# Editing a minibinder against flagellar FliJ

The target, flagellar FliJ protein from a Gammaproteobacteria bacterium: MNTSDRFKPVLKVAENREASAARKFGKSRKQQHEEEAKLKDLRNYHAEYLARFNQSASVGISASQLREYQAFIKKLETAIYEQEEVVRQSQQNTSEHKQKWTQKHIRTQSMDKAMGRIVATEQKQRDVQEQKMSDEIAQRISRSTH

The starting design, a 72-residue minibinder: MSRRERLRRIWEVLKRTGFPDADLALFFAVASKSGKSMAELFRVASSLTPEEREILRSDPERAERLVRRLLR

In silico complex, binder last:
């Protein structure tokens, strides 16, 4: 068993670990984008509602309607605050998975380079032996024909 | 367009937070694009039946269809 054969299982394990980390990173990024989209849509809704409230107030609304609008607006702001925290947590989670994947990627890349050098060295050894045998045969032919 | 996607995203946050007037929130989210006056929207909202309120709370797609029918 040559040296490159001994490294193949280790490289395969590293490749599998990198693939698993990449999948987890991709999943976390998708979840983050989903939560960010929710926040954007909620902020737009709040702005639209607030604009309509201001228009109604300038035309005249009852005190009861004013209180209902203000209470509703405050509830929306609370929901936005909670969604902002969800987004922050999802961003942190993505960052952690990216860091883990990056560490696995660097390890796999280093092992790929080491394997490539082992294989290249093994090929050079074979080429040197093949050249020596070819030269030896040519010299025998030259002596026996002269 | 992603209008249905926008409405569903708003709904998911309102549902997660236990928003007490989610039926009214979804009504206004759909109705805001109707061009109707705020007075007309309040009048329609104040006459919603219990069945209509349940539809508004249950499914954004059905909620959108209901509001469009109510504001014709």
């Amino acid at each position: 068993m040559n040296t490159s054969d001994r490294f193949k299982p280790v490289l395969k394990v590293a490749e599998n670990r990198e693939a698993s980390a990449a999948r987890k990173f991709g999943k976390s990024r998708k979840q983050q984008h989903e939560e960010e989209a929710k926040l954007k849509d909620l902020r737009n809704y709040h702005a639209e509602y607030l604009a309509r409230f201001n228009q109604s107030a300038s035309v005249g609304i009852s005190a009861s309607q004013l209180r209902e609008y203000q209470a509703f607006i405050k509830k929306l702001e609370t929901a936005i605050y909670e969604q902002e925290e969800v987004v922050r947590q999802s961003q942190q989670n993505t960052s952690e998975h990216k860091q883990k994947w990056t560490q696995k990627h660097i390890r796999t890349q280093s092992m790929d380079k080491a394997m490539g050098r082992i294989v290249a060295t093994e090929q050079k050894q074979r080429d040197v032996q093949e050249q020596k045998m070819s030269d030896e045969i040519a010299q025998r032919i030259s002596r026996s024909t002269h | 367009m992603s209008r249905r996607e926008r409405l569903r995203r708003i709904w998911e946050v309102l549902k997660r937070t236990g928003f007490p007037d989610a039926d009214l929130a979804l009504f206004f989210a759909v109705a805001s694009k109707s061009g109707k006056s705020m007075a007309e929207l309040f009048r329609v909202a104040s006459s919603l039946t219990p069945e209509e309120r349940e539809i508004l709370r249950s499914d954004p797609e059905r909620a959108e269809r209901l509001v469009r029918r109510l504001l014709r």

The site was mostly helical. On the target, it ran from Glu34 to Ser56 and from Gln65 to Val86, with Ile61 in a loop between them, and it mixed charged and aromatic side chains. All structures and binding outcomes here were computed, not measured. Each step edited the current lead, the best design up to that point, and was compared with it.

## Step 1: F28L + R65A

Of the starting design and the F28L + R65A variant, the better predicted binder was the variant. In the binder's second helix, Phe28 had rested on target Tyr49, and Leu28 also reached Phe72. Binder position 65 made no lasting contact either way. Leucine may have fitted better among the aromatic rings, but neither edit was tested alone. Both were carried forward.

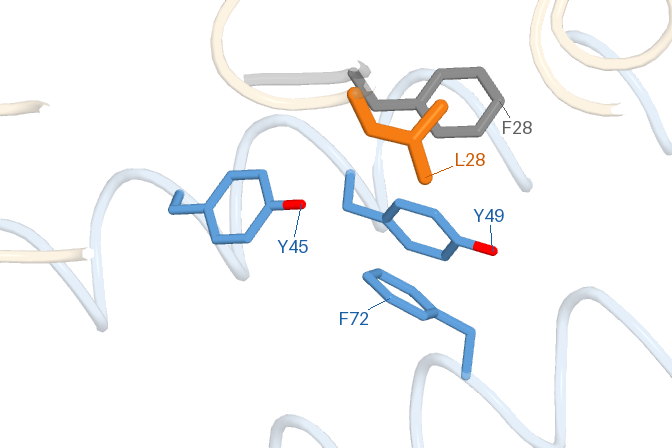
F28L beside target Tyr45, Tyr49 and Phe72, with the old side chain gray, the new one orange and target residues blue. Throughout, dashed lines are the polar contacts of just the one model drawn; the text follows the consensus of the predictions, so the two can differ.

## Step 2: R6K + E12P

Predicted affinity after R6K + E12P stood far below that of the current lead. Binder Arg6 and Glu12, both in the first helix, had formed salt bridges with target Glu48 and Lys38, respectively. The variant could not be placed reliably on the target. Proline may have disrupted the helix, though the shorter reach of lysine could also have contributed.

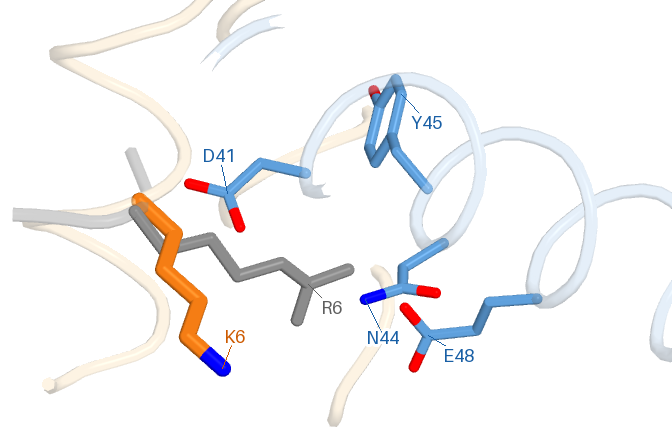
R6K with target Asp41, Asn44, Tyr45 and Glu48.

## Step 3: A39P

The A39P variant was predicted to bind more tightly, and it became the current lead. Binder Ala39 had made a backbone hydrogen bond to target Tyr69, whereas Pro39 only grazed Ser56, Ile61, Gln65 and Tyr69. These contacts did not explain the gain. The position lay near the start of the third helix, where proline may have helped set the backbone's shape.

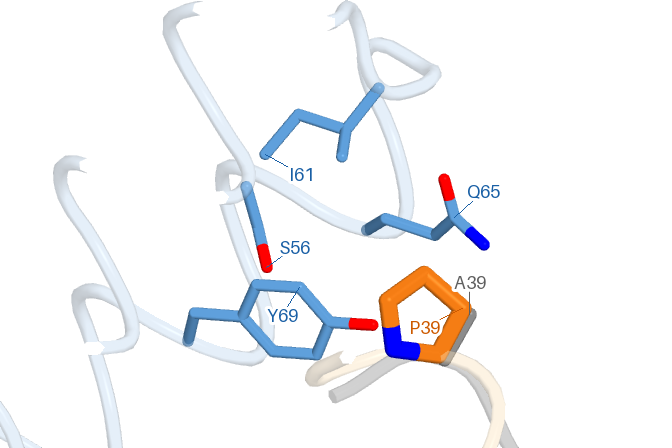
A39P near target Ser56, Ile61, Gln65 and Tyr69.

## Step 4: F19E

It seemed that F19E left modelled affinity far lower. From the loop after the binder's first helix, Phe19 had lain against target Phe72, Lys75 and Leu76. With glutamate, no dependable binding pose emerged. A possible charge pairing with Lys75 was apparently a poor exchange for a large nonpolar ring.

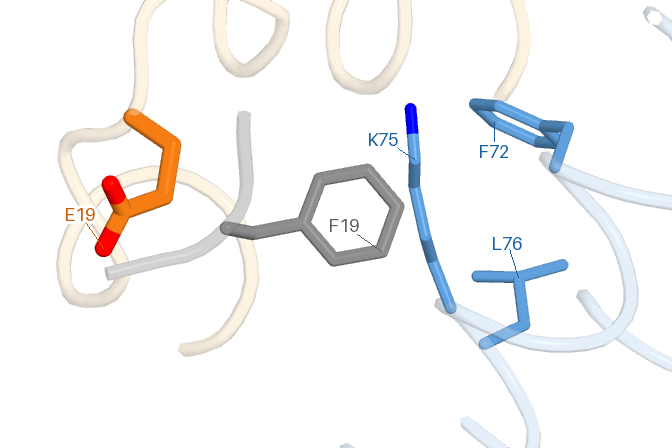
F19E, laid onto the earlier design's pose, with target Phe72, Lys75 and Leu76.

## Step 5: E12L

The E12L variant was expected to bind much less strongly. Binder Glu12 had packed against target Lys38 and formed a salt bridge with it, while Leu12 hardly met it. That attraction probably mattered more than any relief from removing a negative charge near target Glu34.

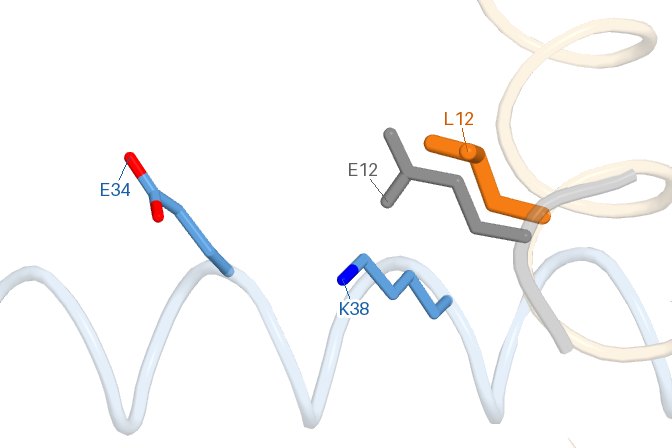
E12L with target Glu34 and Lys38.

## Step 6: L28Y

Between the current lead and the L28Y variant, the prediction heavily favored the lead. Binder Leu28 had nestled among target Tyr45, Tyr49 and Phe72. Tyr28 lost Tyr45, and binder Leu24 lost its contact with Phe72. The larger, more rigid side chain may have fitted this aromatic cluster poorly.

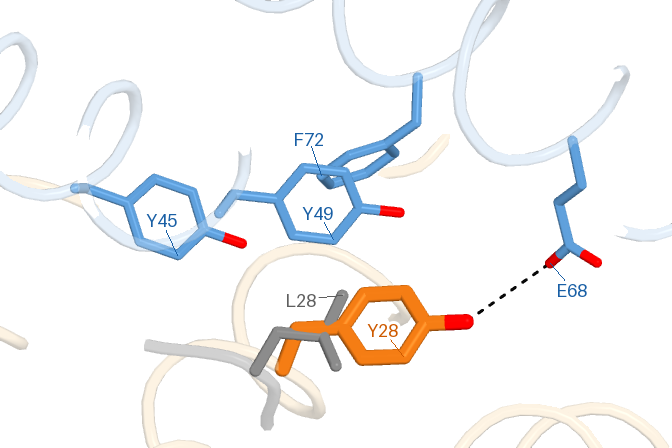
L28Y among target Tyr45, Tyr49, Glu68 and Phe72.

## Step 7: F19N

Computed affinity after F19N fell far below that of the current lead. Replacing binder Phe19 with asparagine left no trustworthy pose. Since a neutral polar residue fared as poorly as glutamate, the likely problem in both cases was the loss of nonpolar surface against target Phe72, Leu76 and the stem of Lys75.

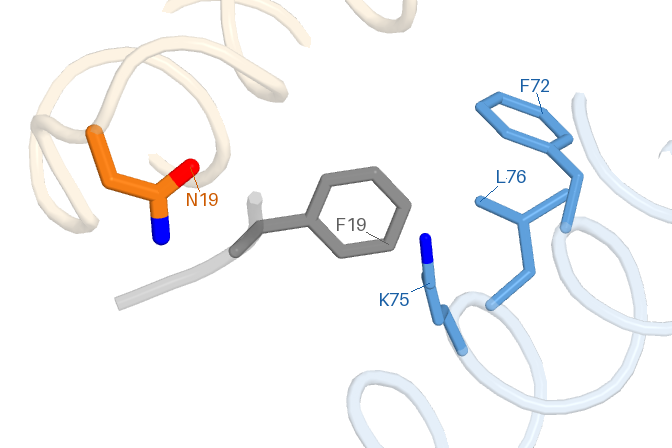
F19N, laid onto the earlier design's pose, with target Phe72, Lys75 and Leu76.

## Step 8: R6Y

The R6Y variant bound far less tightly in the prediction. Like binder Arg6, Tyr6 leaned on target Asp41, but it offered Glu48 a hydrogen bond in place of a salt bridge. This acidic stretch appeared to prefer a positive partner to a neutral one.

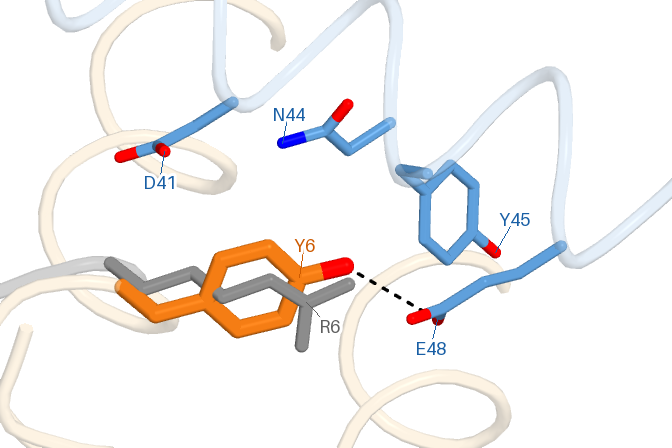
R6Y with target Asp41, Asn44, Tyr45 and Glu48.

## Step 9: V13L

V13L appeared to leave predicted affinity much lower. In the binder's first helix, Val13 had touched target Lys38 and Gln83, while Leu13 met Leu42 instead. Binder Arg9 and Glu12 also lost their packing against Lys38, suggesting that the extra bulk had nudged the helix out of place.

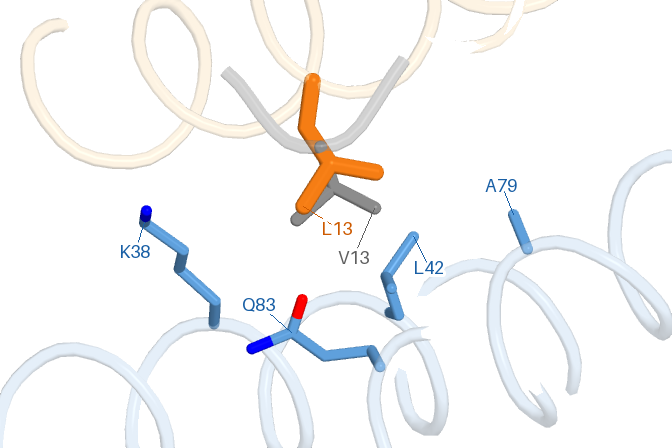
V13L with target Lys38, Leu42, Ala79 and Gln83.

## Step 10: T17I

The T17I variant was expected to bind less strongly. Late in the binder's first helix, both Thr17 and Ile17 sat against target Ala79 and Glu82, although binder Ala25 lost its packing on Tyr45. The local contacts offered no clear explanation. A small polar residue may simply have been more comfortable beside Glu82.

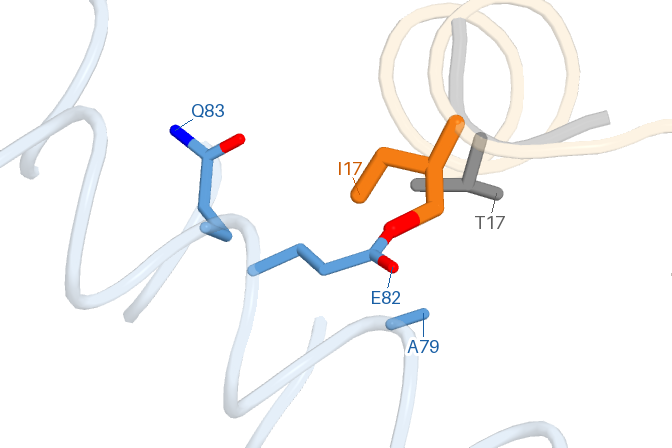
T17I with target Ala79, Glu82 and Gln83.

## Step 11: P39K

Of the current lead and the P39K variant, the lead was by far the better predicted binder. Binder Pro39 had only brushed the target around Gln65 and Tyr69, yet lysine left the pose uncertain. Lost contacts hardly accounted for this. A positive charge tends to be unfavorable near the start of a helix, which may have played a part.

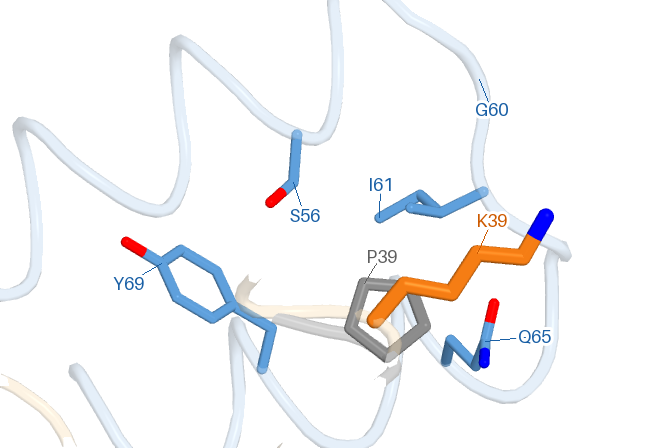
P39K near target Ser56, Gly60, Ile61, Gln65 and Tyr69.

## Step 12: G35D

Predicted affinity after G35D stood above that of the current lead, so the edit was kept. In the loop before the binder's third helix, Gly35 and Asp35 alike only skimmed target Arg52. However, binder Ser34 gained a backbone hydrogen bond to Arg52, and Pro39 settled against Gln65 and Tyr69. Aspartate may have steadied the loop or complemented the nearby positive charge, though it formed no salt bridge.

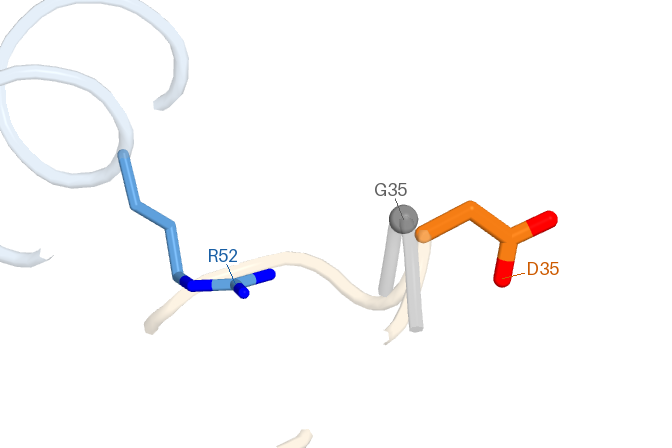
G35D beside target Arg52.

## Step 13: L28D

The L28D variant was modelled as binding far less tightly. Binder Leu28 had filled the space among target Tyr45, Tyr49 and Phe72, and aspartate gave no convincing pose. Burying a short, charged side chain among these rings was probably costly.

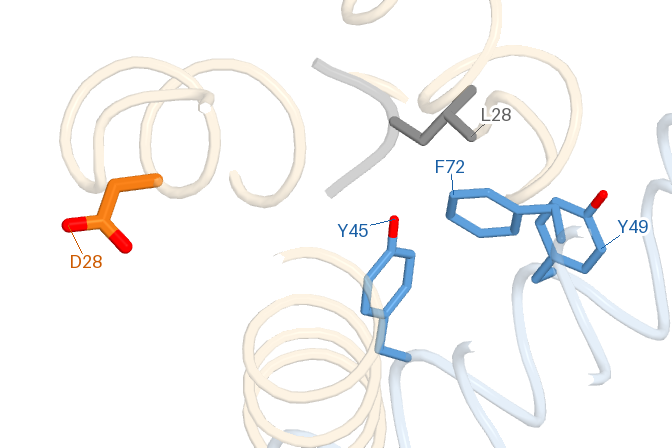
L28D, laid onto the earlier design's pose, with target Tyr45, Tyr49 and Phe72.

## Step 14: P39E

P39E seemed to leave computed affinity about where it was, and proline was retained. Binder Glu39 exchanged packing against target Gln65 and Tyr69 for a backbone hydrogen bond to Tyr69. Proline and glutamate both tend to suit the start of a helix, which could explain why they fared better here than lysine.

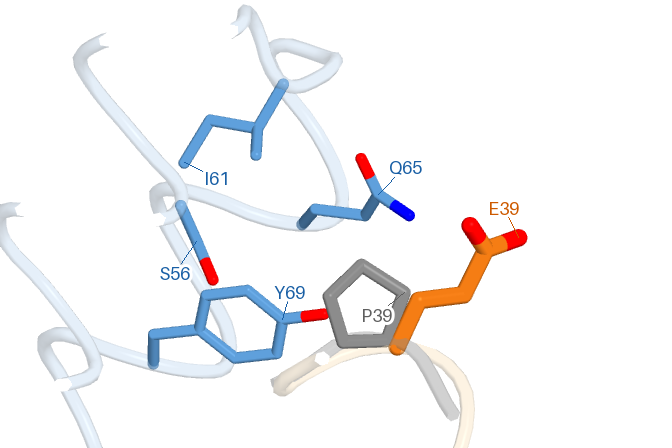
P39E near target Ser56, Ile61, Gln65 and Tyr69.

## Step 15: D35Y + M38N

The D35Y + M38N variant was expected to bind far less strongly. In the binder's third helix, Met38 had spread across target Tyr49, Arg52, Phe53 and Tyr69, with a backbone hydrogen bond to Ser56. Asn38 merely grazed Arg52, as did both Asp35 and Tyr35. Losing methionine's packing was a plausible cause, but the effects of the two edits could not be separated.

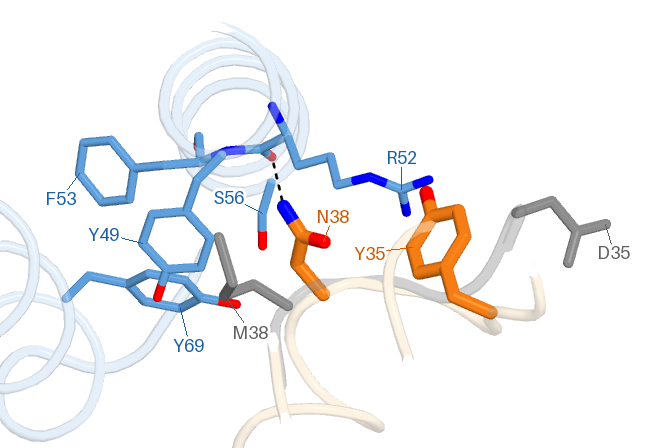
D35Y + M38N with target Tyr49, Arg52, Phe53, Ser56 and Tyr69.

## Step 16: E12V + A29K

Set against the E12V + A29K variant, the current lead was much the better predicted binder. The variant had no reliable pose. Valine removed the charge that binder Glu12 had paired with target Lys38, while lysine added bulk where binder Ala29, in the second helix, had met target Tyr45. Either edit could have been responsible.

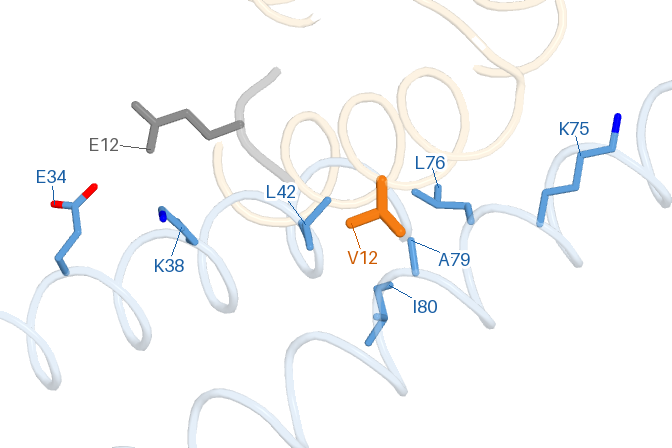
E12V, laid onto the earlier design's pose, with target residues including Glu34, Lys38 and Leu42.

## Step 17: V13I + L24M

Modelled affinity after V13I + L24M lay far below that of the current lead. Binder Val13 had rested on target Lys38 and Leu42, and binder Leu24, in the second helix, on Phe72. Although both edits were conservative, the pose became uncertain. Crowding at position 13 would have agreed with the V13L result, but L24M may also have mattered.

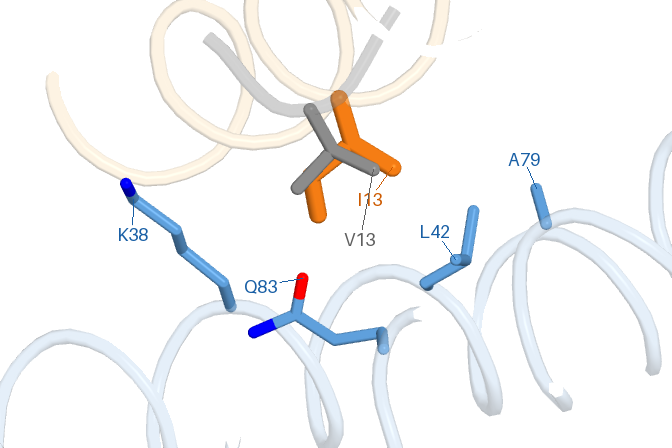
V13I with target Lys38, Leu42, Ala79 and Gln83.

## Step 18: M38P

The M38P variant was predicted to bind much less tightly, and no credible pose was found. Proline probably lacked the reach of binder Met38 across target Tyr49, Phe53 and Tyr69, and it may also have disturbed the backbone hydrogen bond to Ser56.

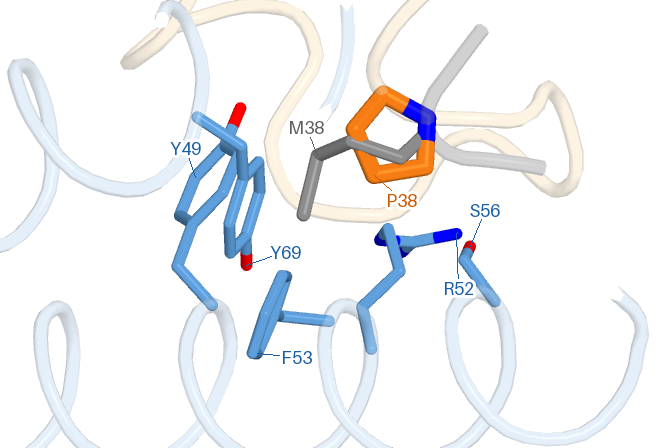
M38P with target Tyr49, Arg52, Phe53, Ser56 and Tyr69.

## Step 19: M38K

M38K appeared to leave predicted affinity far lower, again without a dependable pose. Lysine was long enough to stand in for binder Met38, but would have brought a positive charge to an aromatic patch beside target Arg52. Together with the other variants at this position, it suggested a need for both length and nonpolar character.

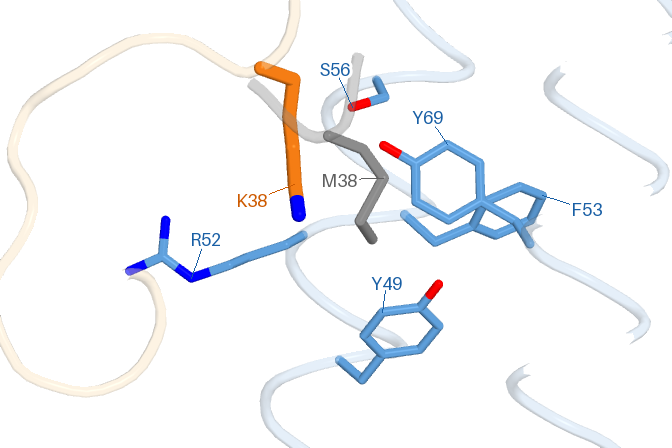
M38K with target Tyr49, Arg52, Phe53, Ser56 and Tyr69.

## The final design

The best design overall came from step 12 and carried F28L + G35D + A39P + R65A. It was predicted to bind far better than the starting design, with a confidently modelled interface.

Its sequence: MSRRERLRRIWEVLKRTGFPDADLALFLAVASKSDKSMPELFRVASSLTPEEREILRSDPERAEALVRRLLR

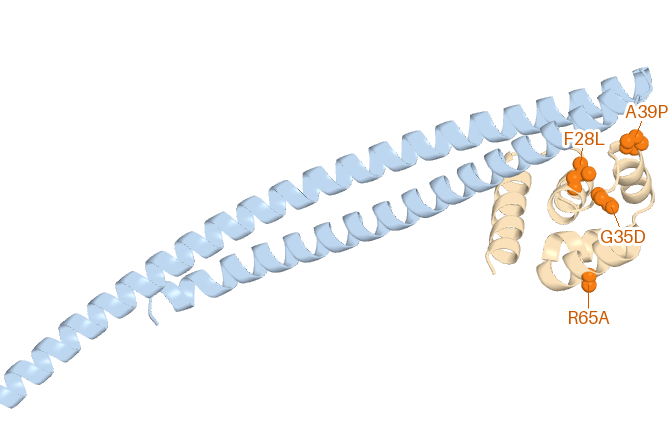
The final complex, with the target pale blue, the binder pale orange and side chains that differ from the start as orange spheres.

## What this target wants from a binder

The predictions favored well-fitted nonpolar side chains over the target's aromatic surface. These were binder Phe19 against Phe72 and Leu76, Leu28 among Tyr45, Tyr49 and Phe72, and Met38 across Tyr49, Phe53 and Tyr69. Polar or charged replacements fared poorly at all of these positions, as did tyrosine at 28 and proline at 38.

Along the binder's first helix, they favored complementary charges, with Arg6 facing target Glu48 and Glu12 facing target Lys38. Binder Arg8, Arg9 and Asp21 also formed salt bridges in the final model, but were never varied. Small side chains, Val13 and Thr17, were preferred to the bulkier ones tried.

Around the start of the binder's third helix, the predictions favored aspartate at 35, in a loop whose backbone hydrogen bonded to target Arg52, and proline or glutamate at 39. They argued against lysine at binder positions 38 and 39, against removing the tested charge pairs, and against adding bulk where a compact residue already fitted.